# Fitting a minibinder to a dienelactone hydrolase domain

The surface covered by this binder is mostly helical, with a patch of aromatic and aliphatic side chains bordered by charged ones. It belongs to a dienelactone hydrolase domain-containing protein from Bacillaceae.

Target sequence: MKPKTALLLLHEIYGLNQHMKHVIHTFSSSTIDVICPNLLRRSSPFHYDEETEAYSHFLKSAGFQQGIQHIEDILAELRNNYMHVGILGFSVGATLAWLCSEDYKIDFVIGCYGSRIRDYTNIVPTCPTLLLFPANEHSFSVSTLINSLQSKGHPQLNIKQLNGEHGFLDPFSPKYNEEAADQGYQMIHSFLQNITEK

Starting minibinder, 75 residues: MDLREKIDFLAEIVAEAKPGQFSILLDFIDRLRAKVKEEGGEDSEELLERLDELEKKLKEKEEEMAEFKRRHHGQ

Every structure and outcome here comes from computation, and none from experiment. Each mutant is made from the best design so far and compared with it, and mutations always refer to the binder.

## 1. F28V and E55Y

Is predicted binding preserved, improved or reduced following F28V and E55Y?

Prediction: Greatly reduced, with no reliable bound structure. In the starting binder, Phe28 on helix 2 rests against target Thr52 and Tyr55, while Glu55 on helix 3 forms a salt bridge with target Arg116. Valine has less reach than phenylalanine, and tyrosine lacks glutamate's charge, so either mutation could be responsible.

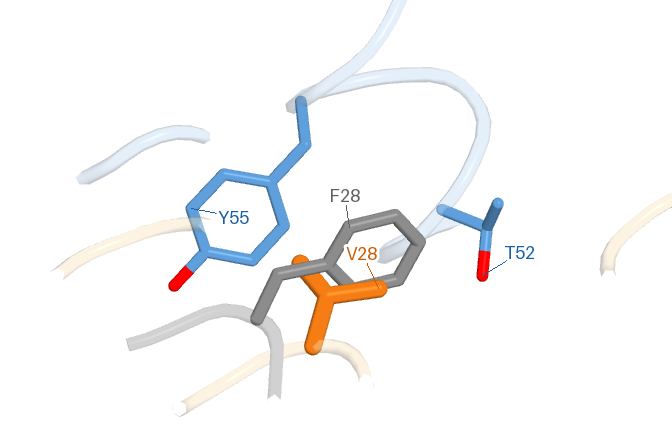
F28V beside target Thr52 and Tyr55, with the old side chain gray, the new one orange and target residues blue. The close-ups each come from a single predicted structure, whose polar contacts are dashed; some don't hold up in repeat predictions, and the text doesn't count them.

## 2. L26E and R31Q

What is the impact of L26E and R31Q on modelled binding strength?

Prediction: It decreases sharply, leaving the binder's placement uncertain. On helix 2, Leu26 lies against target Arg116 and hydrogen-bonds to it through the backbone. Binder Arg31 pairs with target Glu51, touches Tyr55 and hydrogen-bonds to Ser91. Glutamine cannot keep that salt bridge, and glutamate may replace leucine's packing poorly despite the nearby positive charge.

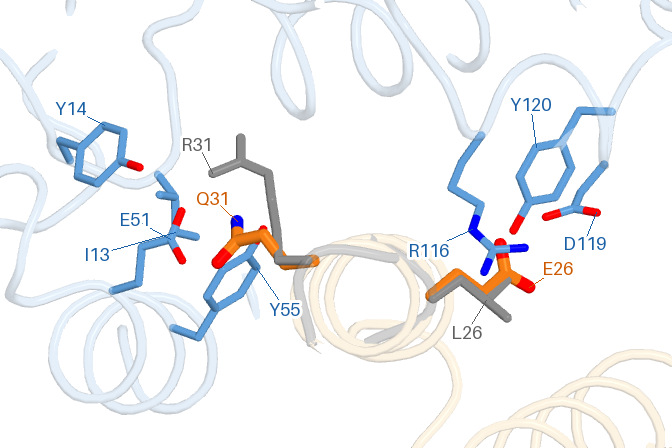
R31Q and L26E laid onto the earlier pose, near target Glu51, Tyr55 and Arg116.

## 3. F9Y, I13W, I24M and E62M

Say we introduce F9Y, I13W, I24M and E62M. Gain, loss or no real change in expected binding?

Prediction: A large loss, and no convincing complex. On helix 1, Phe9 and Ile13 touch target Ser56 and Leu59, respectively. Ile24 on helix 2 sits among target Tyr55, Phe58, Leu59, Phe64 and Val92, and Glu62 on helix 3 hydrogen-bonds to target Tyr120. Reshaping so much packing while removing that polar partner may overwhelm the fit.

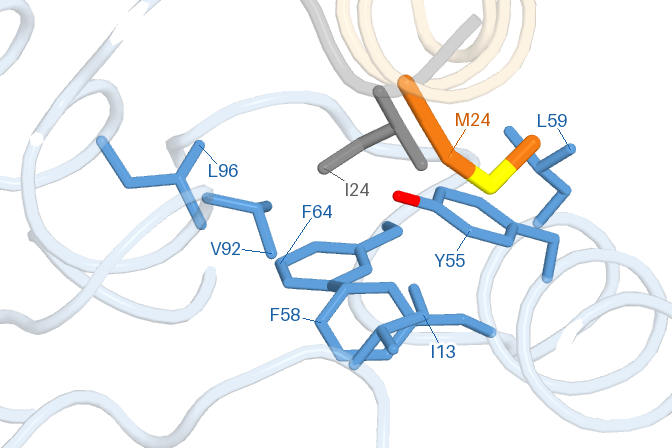
I24M overlaid on the earlier pose, among target Tyr55, Phe58, Leu59, Phe64 and Val92.

## 4. F28V and D30E

How would you characterise the impact of F28V and D30E on the modelled bound state?

Prediction: It is strongly destabilised, with no dependable pose. Asp30 on helix 2 forms salt bridges with target Arg116 and Arg118, and glutamate would carry that charge farther out. Both mutants containing F28V fare badly, which casts suspicion on losing the ring beside target Tyr55, although neither isolates it.

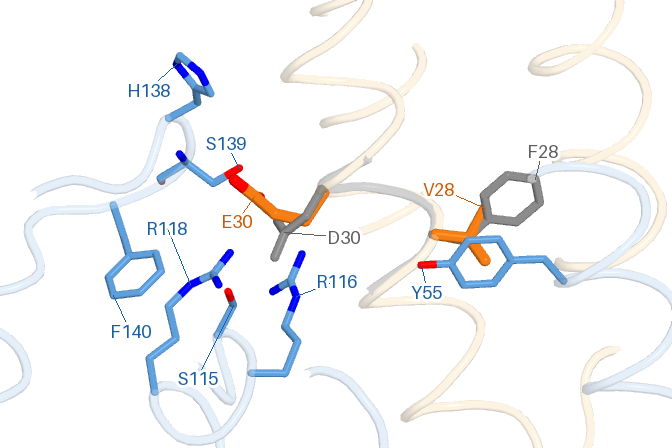
F28V and D30E placed on the earlier pose, near target Tyr55, Arg116 and Arg118.

## 5. I29V and A34F

Do I29V and A34F preserve, improve or reduce predicted binding?

Prediction: They improve it. Both sit on helix 2, where position 29 only grazes target Arg116 before and after. Ala34 has no steady partner, whereas Phe34 reaches His138 in a target loop. Packing between these rings is a plausible source of the gain, though A34F is not tested alone. Both mutations are carried forward.

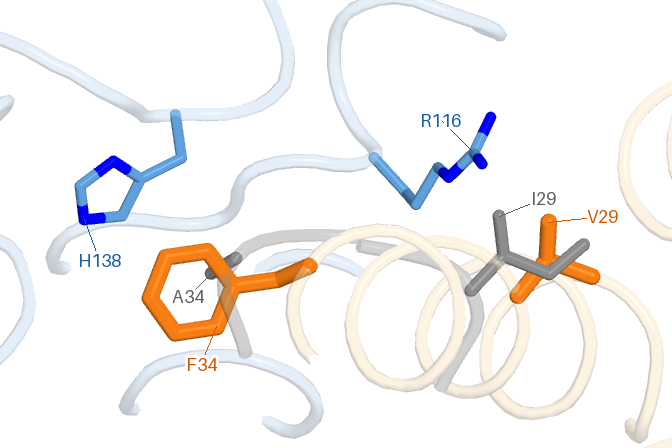
A34F and I29V with target Arg116 and His138.

## 6. F9W, L26F, D27I and K35N

What do F9W, L26F, D27I and K35N do to computed binding strength?

Prediction: It falls steeply, and the binder finds no clear placement. Beforehand, binder Phe9 touches target Ser56 and Lys60, Leu26 meets target Arg116, and Asp27 lies against target Tyr55 and Val92. Binder Lys35 makes only glancing contact. Larger rings may crowd the interface, and isoleucine may suit the hydroxyl of target Tyr55 less well than aspartate does.

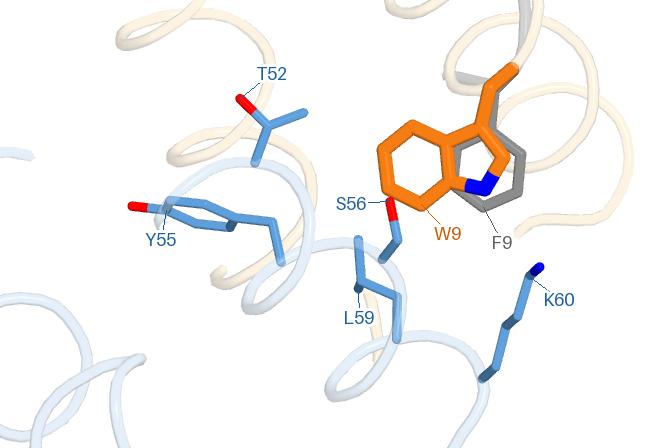
F9W superimposed on the earlier pose, near target Ser56, Leu59 and Lys60.

## 7. K18M, L25V, R31F and K35Y

Suppose the binder carries K18M, L25V, R31F and K35Y. Gain, loss or no real change in predicted binding?

Prediction: No real change, and the mutations are not kept. Binder Phe31 gives up the salt bridge to target Glu51 but still lies against that residue and Tyr55, suggesting that charge is dispensable here. Val25 retains contact with target Leu59, although Phe28 loses it. Loop residue 18 still skims target Gln65, and Tyr35 has no steady partner.

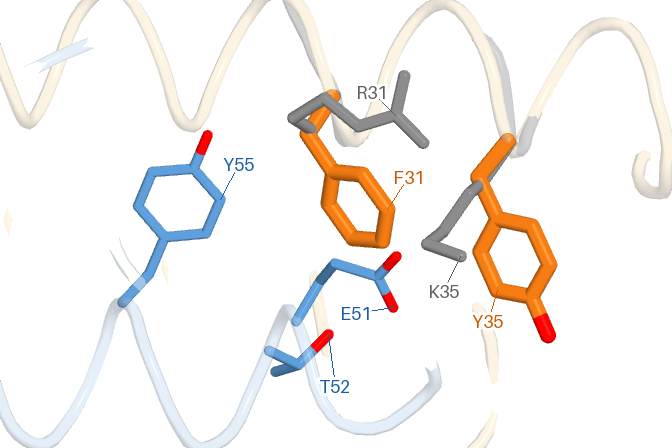
R31F and K35Y with target Glu51, Thr52 and Tyr55.

## 8. G20R, L25F, D30I and R33K

How does the modelled bound state respond to G20R, L25F, D30I and R33K?

Prediction: It is severely destabilised, with no trustworthy arrangement. D30I removes the charge that pairs with target Arg116 and Arg118. G20R puts a long, charged side chain in a loop close to hydrophobic target Phe64, Ile68 and Leu96. Either could be costly. Meanwhile, L25F adds bulk beside target Leu59, and R33K leaves a positive charge near target Arg116.

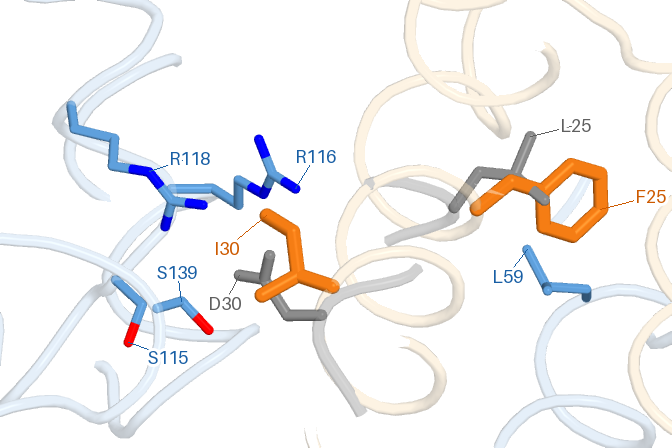
D30I and L25F laid onto the earlier pose, near target Leu59, Arg116 and Arg118.

## 9. K6E, F34H, K35R and E62I

Is expected binding preserved, improved or reduced after K6E, F34H, K35R and E62I?

Prediction: Greatly reduced, with the pose left in doubt. K6E reverses a helix 1 charge beside target Thr52, F34H offers target His138 a more polar ring, and E62I removes the hydrogen-bonding partner of target Tyr120. K35R looks milder, but the effects cannot be separated.

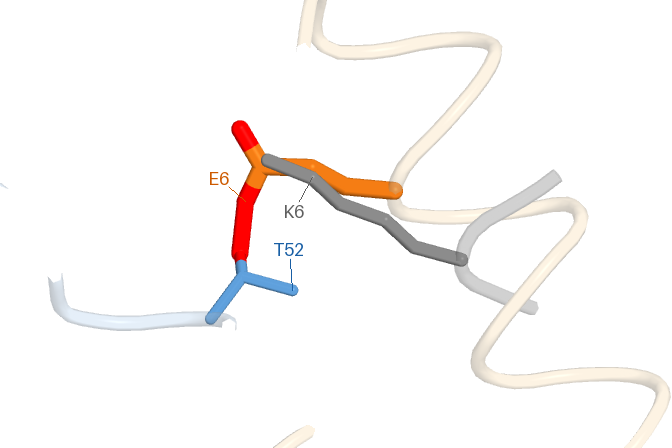
K6E beside target Thr52.

## 10. K6I, F28R, V29E and D30Q

How do K6I, F28R, V29E and D30Q affect predicted binding strength?

Prediction: It drops sharply, and no credible complex emerges. F28R puts a charge where a ring lies against target Thr52, Tyr55 and Leu59, and D30Q neutralises the partner of target Arg116 and Arg118. Both seem poor matches. Neither the new acid at binder position 29 nor isoleucine beside target Thr52 rescues the combination.

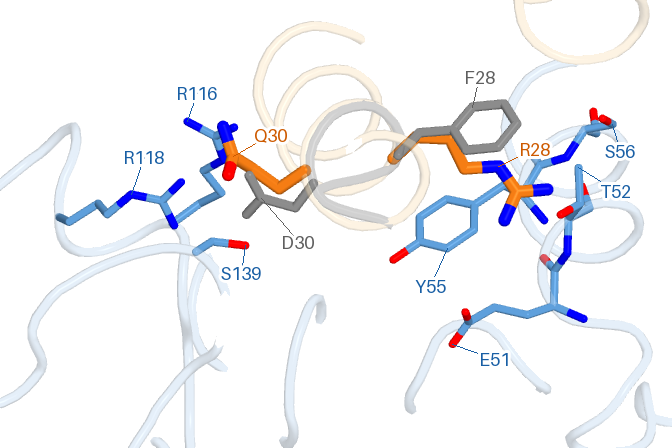
F28R and D30Q overlaid on the earlier pose, near target Thr52, Tyr55, Arg116 and Arg118.

## 11. K6A, I24F, R31H and E63A

Say we engineer in K6A, I24F, R31H and E63A. Gain, loss or no real change in computed binding?

Prediction: Gain. Binder Phe24 keeps isoleucine's contacts with target Tyr55, Phe58, Leu59 and Phe64 and also reaches target Ile13 and Val92, apparently filling this hydrophobic pocket more fully. His31 trades the salt bridge with target Glu51 for hydrogen bonds to the backbone and side chain of target Thr52.

Binder Ala6 only brushes that threonine, while binder Met1 now touches target Thr52 and Ser56 and makes a backbone hydrogen bond to Glu53. Position 63 still has no steady contact. In exchange, binder Gln21 loses its hydrogen bond to the backbone of target Leu59, and Phe28 leaves target Thr52. No single mutation can take the credit, and all four join the best design so far.

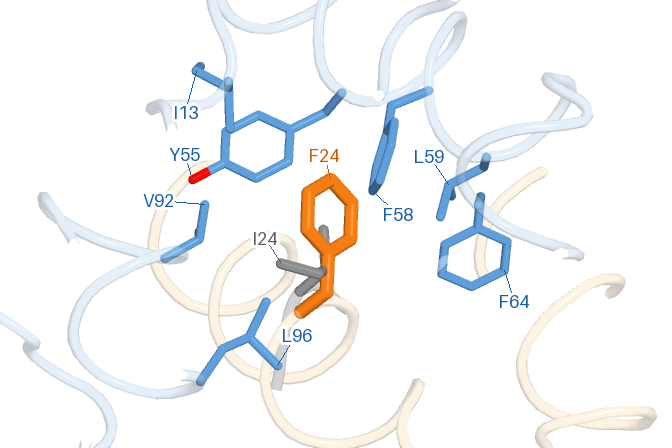
I24F among target Ile13, Tyr55, Phe58, Leu59, Phe64 and Val92.

## 12. I13E and K35R

What becomes of the modelled bound state with I13E and K35R?

Prediction: It is essentially unaltered. Binder Glu13 still touches target Leu59, but both it and binder Leu25 lose contact with target Phe64. Arg35 gains a hydrogen bond to target Thr52. These shifts may cancel or may each matter little, and neither mutation is retained.

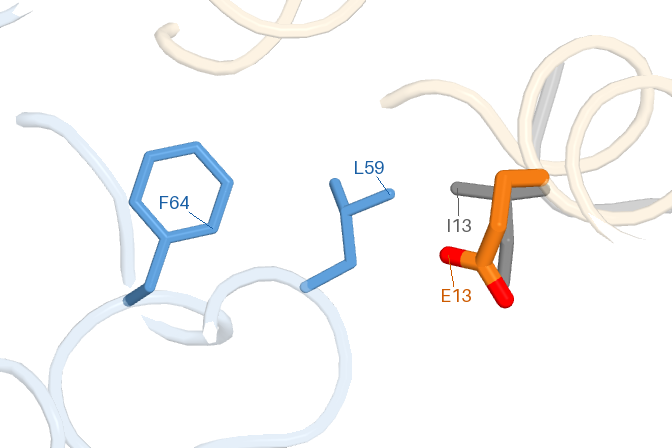
I13E with target Leu59 and Phe64.

## 13. K18P and E62R

Is predicted binding preserved, improved or reduced by K18P and E62R?

Prediction: Reduced. Binder Arg62 stays against target Tyr120 and gains a salt bridge with target Asp119, but glutamate's hydrogen bond to the tyrosine is gone. Pro18 loses a faint contact with target Gln65 and may strain the binder's loop. A new salt bridge does not guarantee a better design.

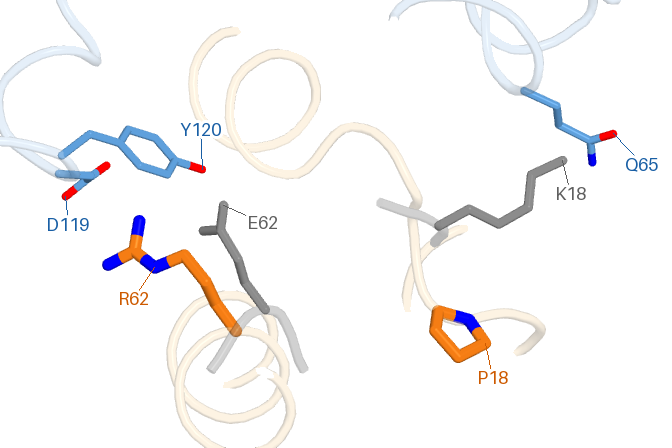
E62R and K18P with target Gln65, Asp119 and Tyr120.

## 14. I13E and E53A

What is the effect of I13E and E53A on computed binding strength?

Prediction: It is about the same, so the best design so far stands. Binder position 53 on helix 3 has no steady target contact either way. Binder residues 13 and 25 again lose target Phe64, this time without Arg35 to compensate, which suggests that those contacts contribute little.

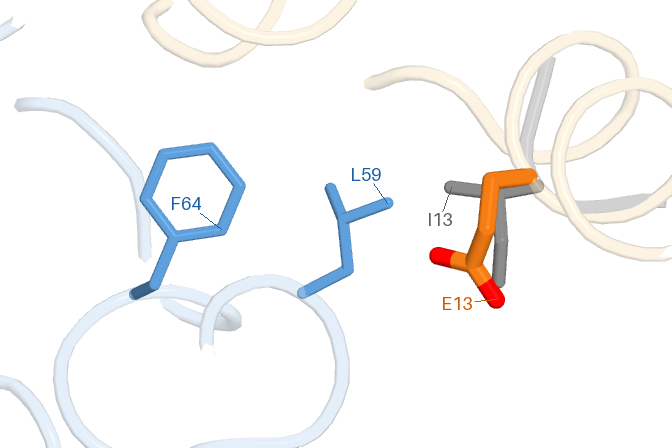
I13E beside target Leu59 and Phe64.

## 15. Q21L, F28Y, L32F and E62Q

Suppose we make Q21L, F28Y, L32F and E62Q. Gain, loss or no real change in expected binding?

Prediction: A large loss, with no well-defined pose. F28Y adds a hydroxyl to the ring lying against target Tyr55 and Leu59, and L32F adds bulk near target Thr52, so crowding is possible. Q21L removes polarity beside target Phe64, and E62Q neutralises the partner of target Tyr120. The earlier contacts do not single out a cause.

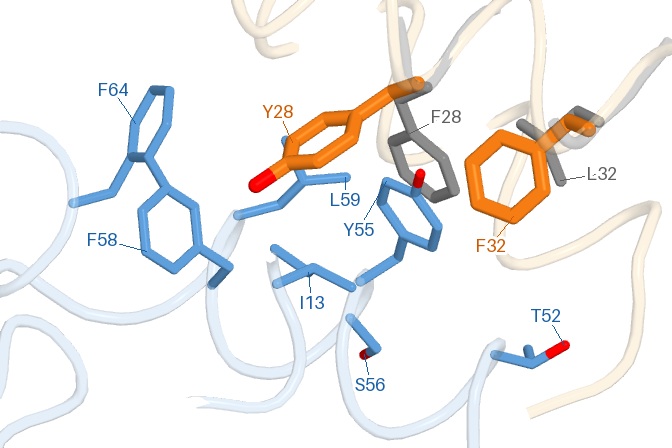
F28Y and L32F placed on the earlier pose, near target Thr52, Tyr55 and Leu59.

## What this target wants from a binder

The best design overall is mutant 11, which carries K6A, I24F, I29V, R31H, A34F and E63A. It is predicted to bind better than the start, with a confidently modelled interface.

Final sequence: MDLREAIDFLAEIVAEAKPGQFSFLLDFVDHLRFKVKEEGGEDSEELLERLDELEKKLKEKEAEMAEFKRRHHGQ

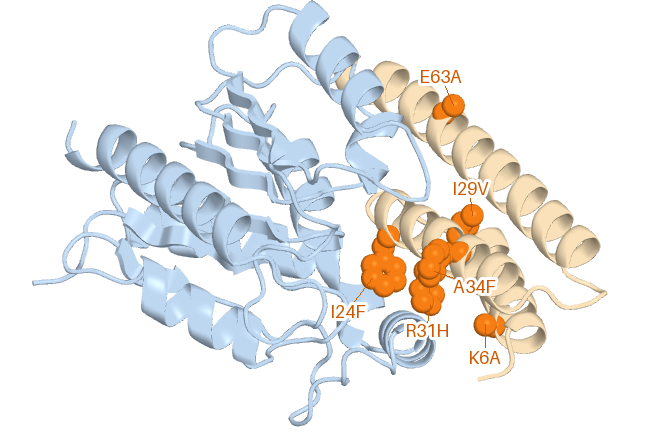
The final complex, with the target pale blue, the binder pale orange and side chains that differ from the start as orange spheres.

The predictions favor an interface carried by binder helix 2. Phenylalanine suits position 24 in the hydrophobic pocket, position 28 against target Tyr55 and Leu59, and position 34 beside target His138. Position 31 appears to need packing more than charge, with histidine adding hydrogen bonds to target Thr52.

They also favor keeping binder Asp27 by target Tyr55, Asp30 by target Arg116 and Arg118, Leu26 and Glu55 by target Arg116, and Glu62 by target Tyr120. Binder positions 13 and 35 tolerate some variation. Replacing binder Phe28, Asp30 or Glu62 looks best avoided: every mutant that does so fares worse, even with a similar side chain, although each also carries other mutations.